# Design review: a minibinder for Mycobacteriaceae nitroreductase

The target is a nitroreductase from Mycobacteriaceae.

Target sequence: MNERLIDEFRSNSGKVASFGDGEADLLVLHSTGAKSGLERESLLIHQDLGGSWAIFASNGGAPTHPSWFHNVVANPSVEIEVGGLRYRAVARVAGDAERQRIWDTQRAIMPMIDDFAARSDRTIPVVVLQPVG

Starting binder: MDRALVDRLLSRLREMFEEAGADEEEFEELRREIESAPDADRLMDVVRNALLKLAARTPSELMDIFMAAFWSFMRKLREAERRQ

All structures and binding effects described here are computed predictions, not measurements.

## Helices 1 and 3 and the start of helix 4

Round 1 applies p.Leu13Met + p.Arg48Met. Binder Leu13 rests against target Phe19, while Arg48 contacts target Met112 and forms a salt bridge with target Asp115. Applied to the starting design, the pair is predicted to disfavor binding. The model finds no reliable placement for the variant. Methionine cannot form the salt bridge, a plausible cost, but either replacement could be responsible.

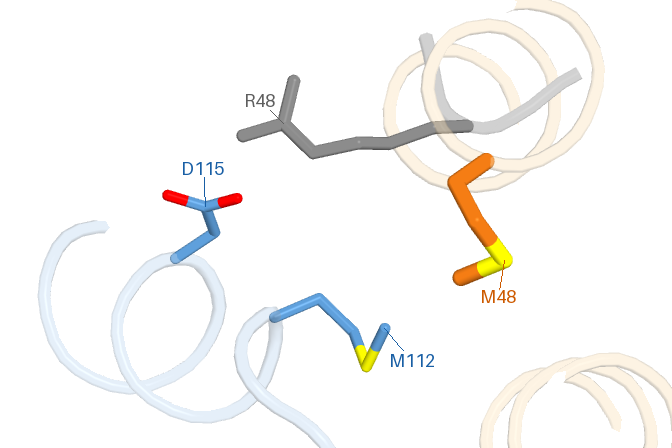
The p.Arg48Met site with target Met112 and Asp115, showing the old side chain in gray, the new one in orange and target residues in blue. Dashes in these pictures mark polar contacts in a single prediction; the text follows the consensus of the predictions, so the two can differ.

Round 2 makes p.Glu15Asn + p.Ser60Gly. Binder Glu15 pairs with target Arg4, and Ser60 shares a backbone hydrogen bond with target Gly60. Taken on its own, this pair appears to favor binding in the model, and becomes the incumbent. Asn15 hydrogen-bonds to the backbone of target Ser18 and touches target Phe19, while the new glycine keeps the backbone bond. Binder Arg12 and Glu19 also gain contacts with this target loop, so a closer fit there may explain the gain.

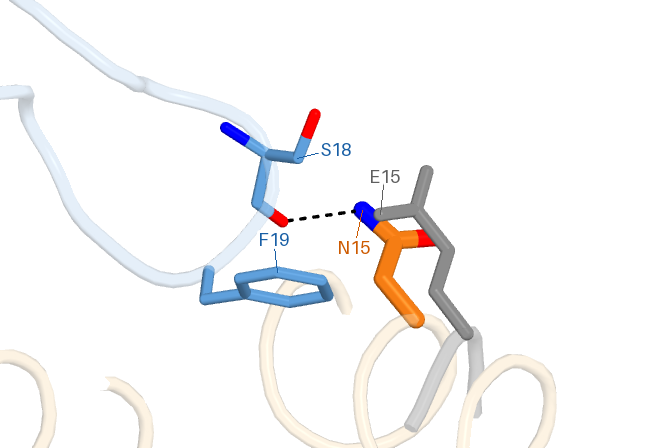
The p.Glu15Asn replacement beside target Ser18 and Phe19, with the old binder laid onto the new pose.

## Along helix 4 and its neighbors

Round 3 introduces p.Gly60His + p.Trp71Phe. Binder Gly60 supplies that backbone bond, and Trp71 lies across target Met110, Pro111 and Met112. The pair sharply weakens predicted binding to the target. Phe71 keeps those hydrophobic partners, but His60 loses the bond and meets target Asn59 and Ala62 instead. A bulky ring may hold the two backbones apart.

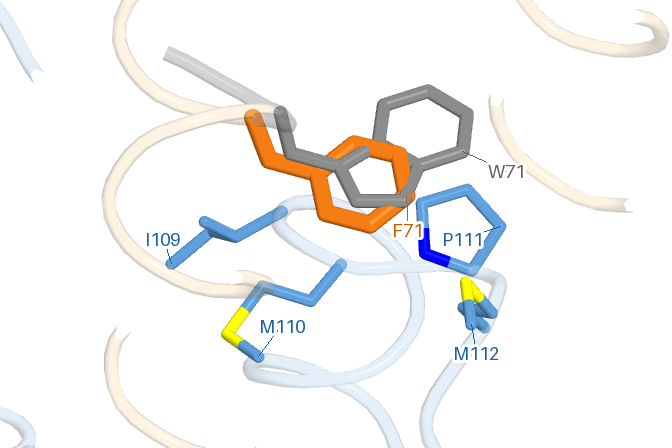
The p.Trp71Phe replacement with target Ile109, Met110, Pro111 and Met112.

Round 4 tests p.Arg12Ile + p.Glu61Lys. Binder Arg12 hydrogen-bonds to the backbone of target Ala17 and Gly20, and Glu61 touches target Leu44 and Trp68. Relative to the incumbent, this variant reduces predicted binding. Ile12 stays against target Phe19 and Gly20, but its side chain cannot donate hydrogen bonds. Lys61 reaches only target Leu44. Both losses may contribute.

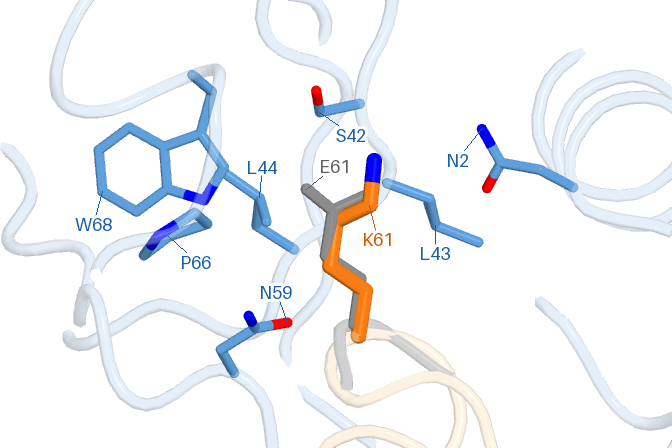
The p.Glu61Lys replacement among target residues including Leu44, Asn59 and Trp68.

Round 5 combines p.Asp64Ser + p.Phe66Ile + p.Trp71Phe + p.Ser72Lys. Binder Asp64 hydrogen-bonds to target Ser58 and the backbone of target Asn59 and Gly60. Phe66 meets target Phe19, Trp71 covers target Met110 to Met112, and Ser72 grazes target Glu23. Introduced into this binder, the set is a large predicted setback. Lys72 gains a salt bridge to target Asp25, but Ser64 drops the backbone bonds, Phe71 retains only target Pro111, and binder Arg12 and Asn15 lose their loop hydrogen bonds. The new charge pair probably cannot offset such widespread losses.

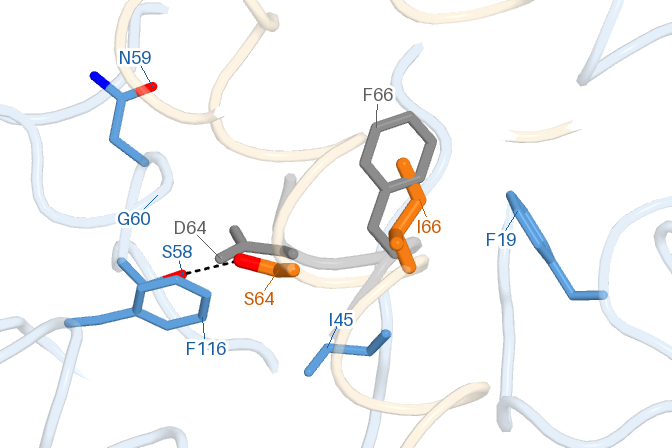
The p.Asp64Ser and p.Phe66Ile replacements with target residues including Phe19, Ser58, Asn59 and Gly60.

Round 6 applies p.Gly60His + p.Ala69Ile. Binder Gly60 bonds to target Gly60, and Ala69 sits against target Phe19. Per the model, binding moves steeply downward. His60 again forfeits the backbone bond. Ile69 extends to target Glu23, while binder Arg12 trades its backbone bonds for a salt bridge with that residue. Added bulk at either position may displace the neighboring target loop.

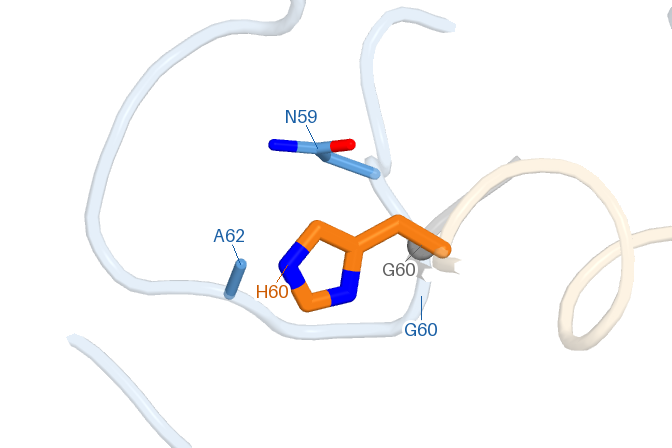
The p.Gly60His replacement with target Asn59, Gly60 and Ala62.

Round 7 makes p.Arg8Tyr + p.Trp71Phe. Binder Arg8 forms a salt bridge with target Asp21, and Trp71 covers target Met110 to Met112. Applied to the incumbent, the pair is predicted to favor binding, and both replacements carry forward. Tyr8 hydrogen-bonds to the backbone of target Gly20. Phe71 keeps the hydrophobic patch, and binder Leu51 and Ala68 gain target Met112 and Ile45, respectively. The smaller ring may allow closer seating, and this result suggests that the losses in rounds 3 and 5 come from the accompanying replacements.

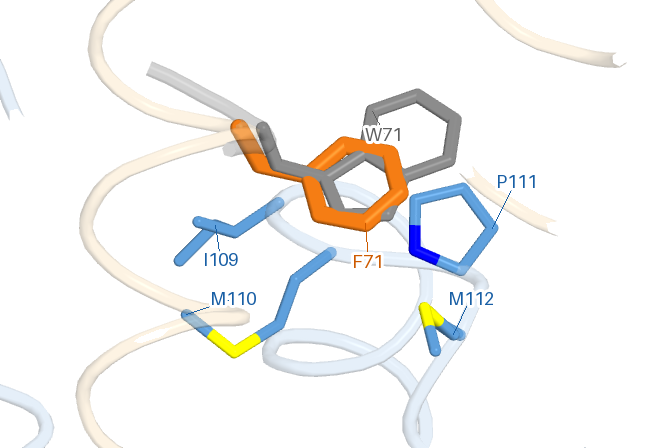
The p.Trp71Phe replacement beside target Ile109 through Met112.

## The target's Phe19 loop and Asn59 region

Round 8 tests p.Arg12Ile + p.Phe66Tyr. Binder Arg12 bonds to the backbone of target Ala17, and both old residues touch target Phe19. Taken on its own, this pair appears to disfavor binding strongly in the model. Ile12 only brushes the loop. Tyr66 still meets target Phe19, but binder Asn15, Met16 and Glu19 lose it. As in round 4, removing the arginine probably loosens helix 1, though the added hydroxyl may also matter.

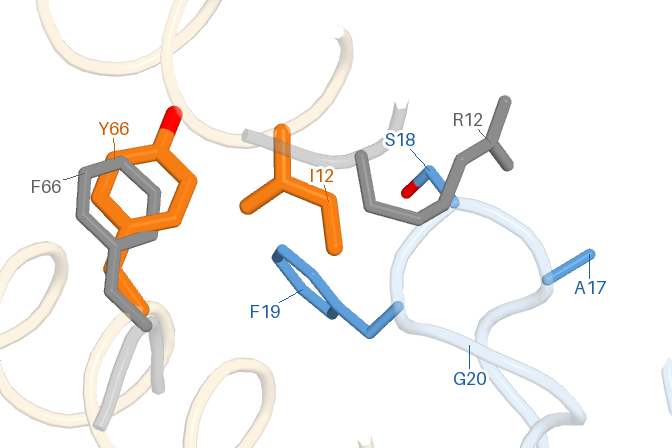
The p.Arg12Ile and p.Phe66Tyr replacements with target Ala17, Ser18, Phe19 and Gly20.

Round 9 introduces p.Glu61Arg + p.Lys76Ala. Binder Glu61 touches target Leu44, and Lys76 forms a salt bridge with target Asp21. The pair greatly weakens predicted binding to the target. No dependable pose emerges, so new contacts cannot be read. Alanine necessarily removes the salt bridge, and together with round 4 the result hints that position 61 dislikes long, positive side chains.

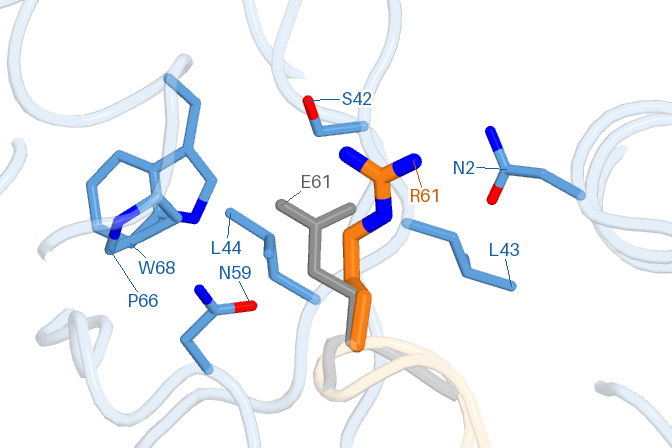
The p.Glu61Arg site with target residues including Leu44, Asn59 and Trp68.

Round 10 applies p.Leu51Val + p.Ala56Ile. Binder Leu51 contacts target Met112, and Ala56 skims target Arg119. Relative to the incumbent, this variant greatly reduces predicted binding. Local contacts hardly change and do not explain the drop. Both new residues are beta-branched and less favorable in helices, which might shift the fold; binder Arg12 and Asn15 do lose their distant loop hydrogen bonds.

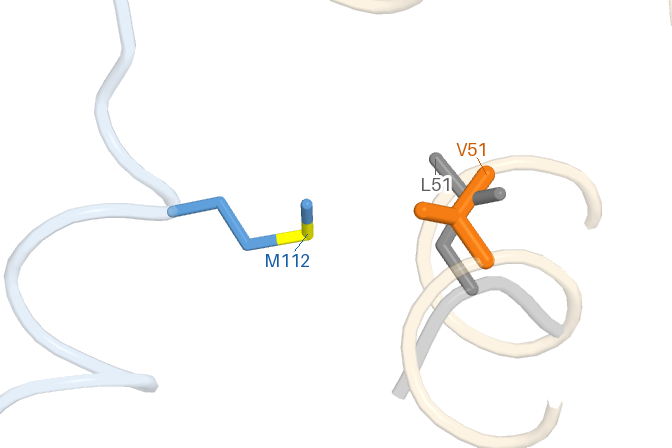
The p.Leu51Val replacement beside target Met112.

Round 11 makes p.Ala56Pro + p.Asp64Ser. Binder Ala56 lies lightly against target Arg119, and Asp64 bonds to target Ser58, Asn59 and Gly60. Introduced into this binder, the pair is a predicted setback. Ser64 keeps target Ser58 and touches target Ile45, but loses its backbone bonds, as does binder Gly60. Serine is probably too short to replace the carboxylate, and proline may also disturb helix 3.

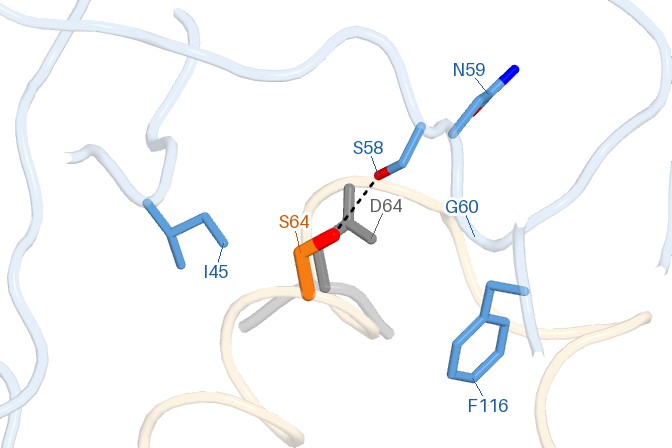
The p.Asp64Ser replacement with target Ile45, Ser58, Asn59, Gly60 and Phe116.

Round 12 tests p.Asn15Pro + p.Glu19Asp. Binder Asn15 bonds to the backbone of target Ser18, Glu19 pairs with target Arg4, and both touch target Phe19. Per the model, binding moves far downward. Pro15 makes no lasting contact, and Asp19 reaches only target Met1. Proline likely distorts helix 1, while aspartate may be too short for the salt bridge.

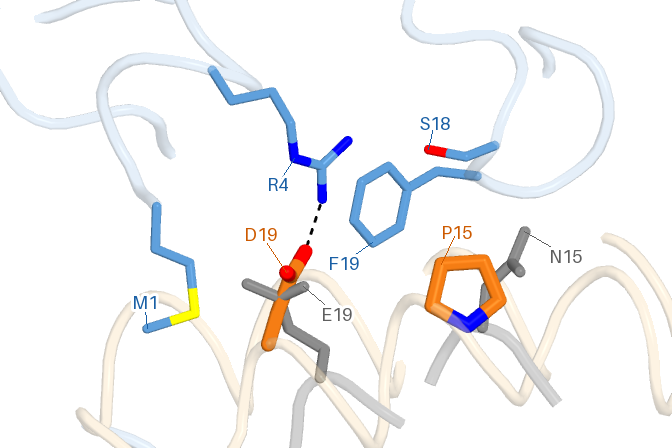
The p.Glu19Asp and p.Asn15Pro replacements with target Met1, Arg4, Ser18 and Phe19.

Round 13 introduces p.Glu19Asn + p.Ser72Tyr. Binder Glu19 engages target Arg4 and Phe19, while Ser72 hydrogen-bonds to target Asp21 and touches target Ala24. Applied to the incumbent, the pair is predicted to disfavor binding heavily. Asn19 has no stable partner, Tyr72 lies against target Gly20 and Glu23, and binder Tyr8 and Arg12 lose their backbone bonds. Shortening position 19 again looks costly, though tyrosine may also crowd the loop.

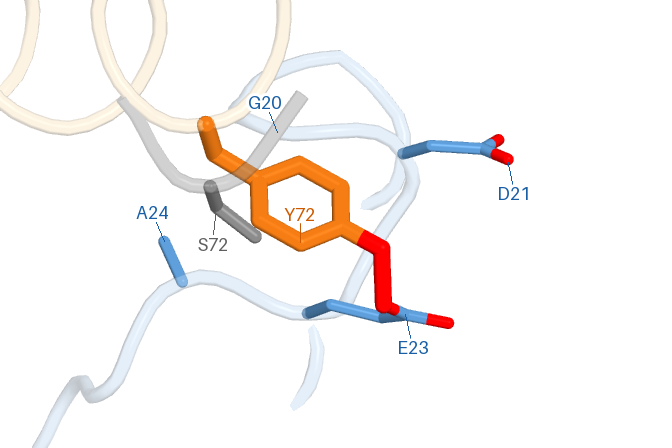
The p.Ser72Tyr replacement with target Gly20, Asp21, Glu23 and Ala24.

## The target's Met112 to Arg119 helix and its surroundings

Round 14 applies p.Glu61Gln + p.Met67Ala. Binder Glu61 touches target Leu44, and Met67 contacts target Met110, Met112 and Phe116. Taken on its own, this pair appears to favor binding in the model, and becomes the incumbent. Gln61 keeps target Leu44, hydrogen-bonds to target Trp68 and bonds through its backbone to target Asn59. Ala67 retains methionine's partners despite its size. A neutral amide and reduced bulk may both help helix 4 settle.

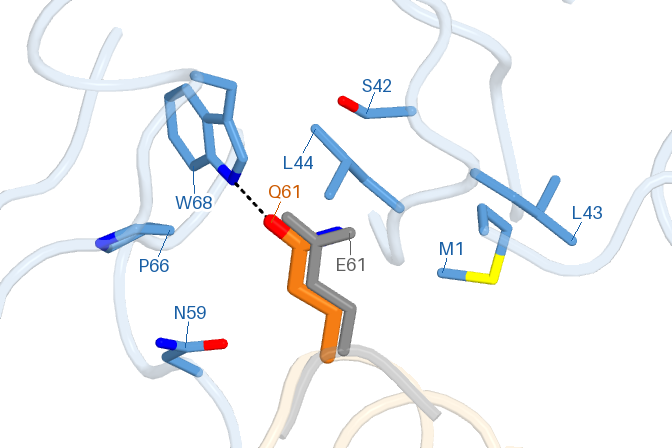
The p.Glu61Gln replacement among target residues including Leu44, Asn59 and Trp68.

Round 15 combines p.Leu52Met + p.Ala56Glu + p.Gly60Leu + p.Ala69Leu. Binder Leu52 contacts target Met112, Asp115, Phe116 and Arg119, the last of which Ala56 grazes. Binder Gly60 bonds to the backbone of target Asn59 and Gly60, and Ala69 meets target Phe19. The set sharply weakens predicted binding to the target. Met52 and Glu56 keep similar neighbors, and Leu69 adds target Ala24. Leu60 loses the backbone bonds just as histidine does, making bulk there the leading suspect.

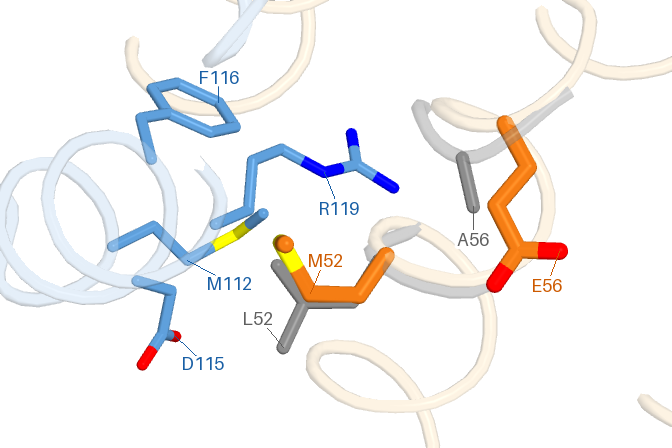
The p.Leu52Met and p.Ala56Glu replacements with target Met112, Asp115, Phe116 and Arg119.

Round 16 makes p.Tyr8Lys + p.Glu35Leu + p.Asp39Asn + p.Ala55Val. Binder Tyr8 bonds to the backbone of target Gly20, Glu35 and Asp39 have no steady partners, and Ala55 brushes target Gly60, Phe116 and Arg119. Relative to the incumbent, this variant improves predicted binding, and the whole set is kept. Val55 rests against target Arg119, while Lys8, Leu35 and Asn39 make no persistent contact. Binder Arg12 regains its bond to target Gly20. Firmer packing or the more positive net charge could contribute, but neither is isolated.

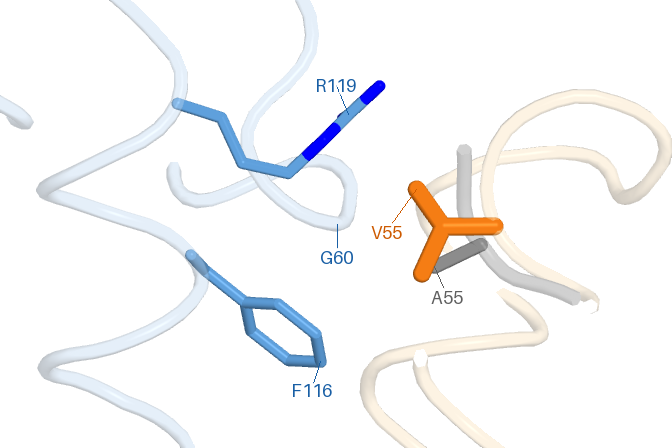
The p.Ala55Val replacement with target Gly60, Phe116 and Arg119.

## The whole interface

The round 16 design is the best overall, with a confidently modelled interface and far better predicted binding than the start. Relative to that start, it carries p.Arg8Lys + p.Glu15Asn + p.Glu35Leu + p.Asp39Asn + p.Ala55Val + p.Ser60Gly + p.Glu61Gln + p.Met67Ala + p.Trp71Phe.

Final sequence: MDRALVDKLLSRLRNMFEEAGADEEEFEELRREILSAPNADRLMDVVRNALLKLVARTPGQLMDIFAAAFFSFMRKLREAERRQ

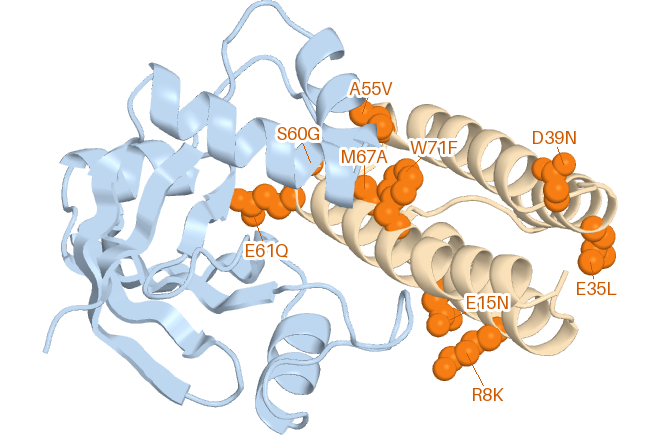
The final complex, with the target in pale blue, the binder in pale orange and side chains that differ from the start as orange spheres.

Every round changes several positions, so individual preferences remain inferences. Around target Phe19, the predictions favor hydrophobic cover from binder Met16, Leu62, Phe66 and Ala69, with Arg12 and Asn15 bonding to the loop backbone. Binder Glu19 offers the length and charge to reach target Arg4, while Ser72 and Lys76 hold target Asp21.

At target Ser58 to Gly60, they favor glycine at binder position 60, a neutral amide at 61 and aspartate at 64, with Ile65 against nearby target Leu26 and Leu43. The patch around target Met112 suits binder Leu51, Leu52, Ala67 and Phe71, with Arg48 paired to target Asp115 and Val55 against target Arg119.

The predictions argue against bulk at binder positions 60 and possibly 69 and 72, positive charge at 61, shorter side chains at 12, 19 and 64, and proline in the contacting helices. Above all, they favor preserving the hydrogen bonds to the backbones of the two target loops.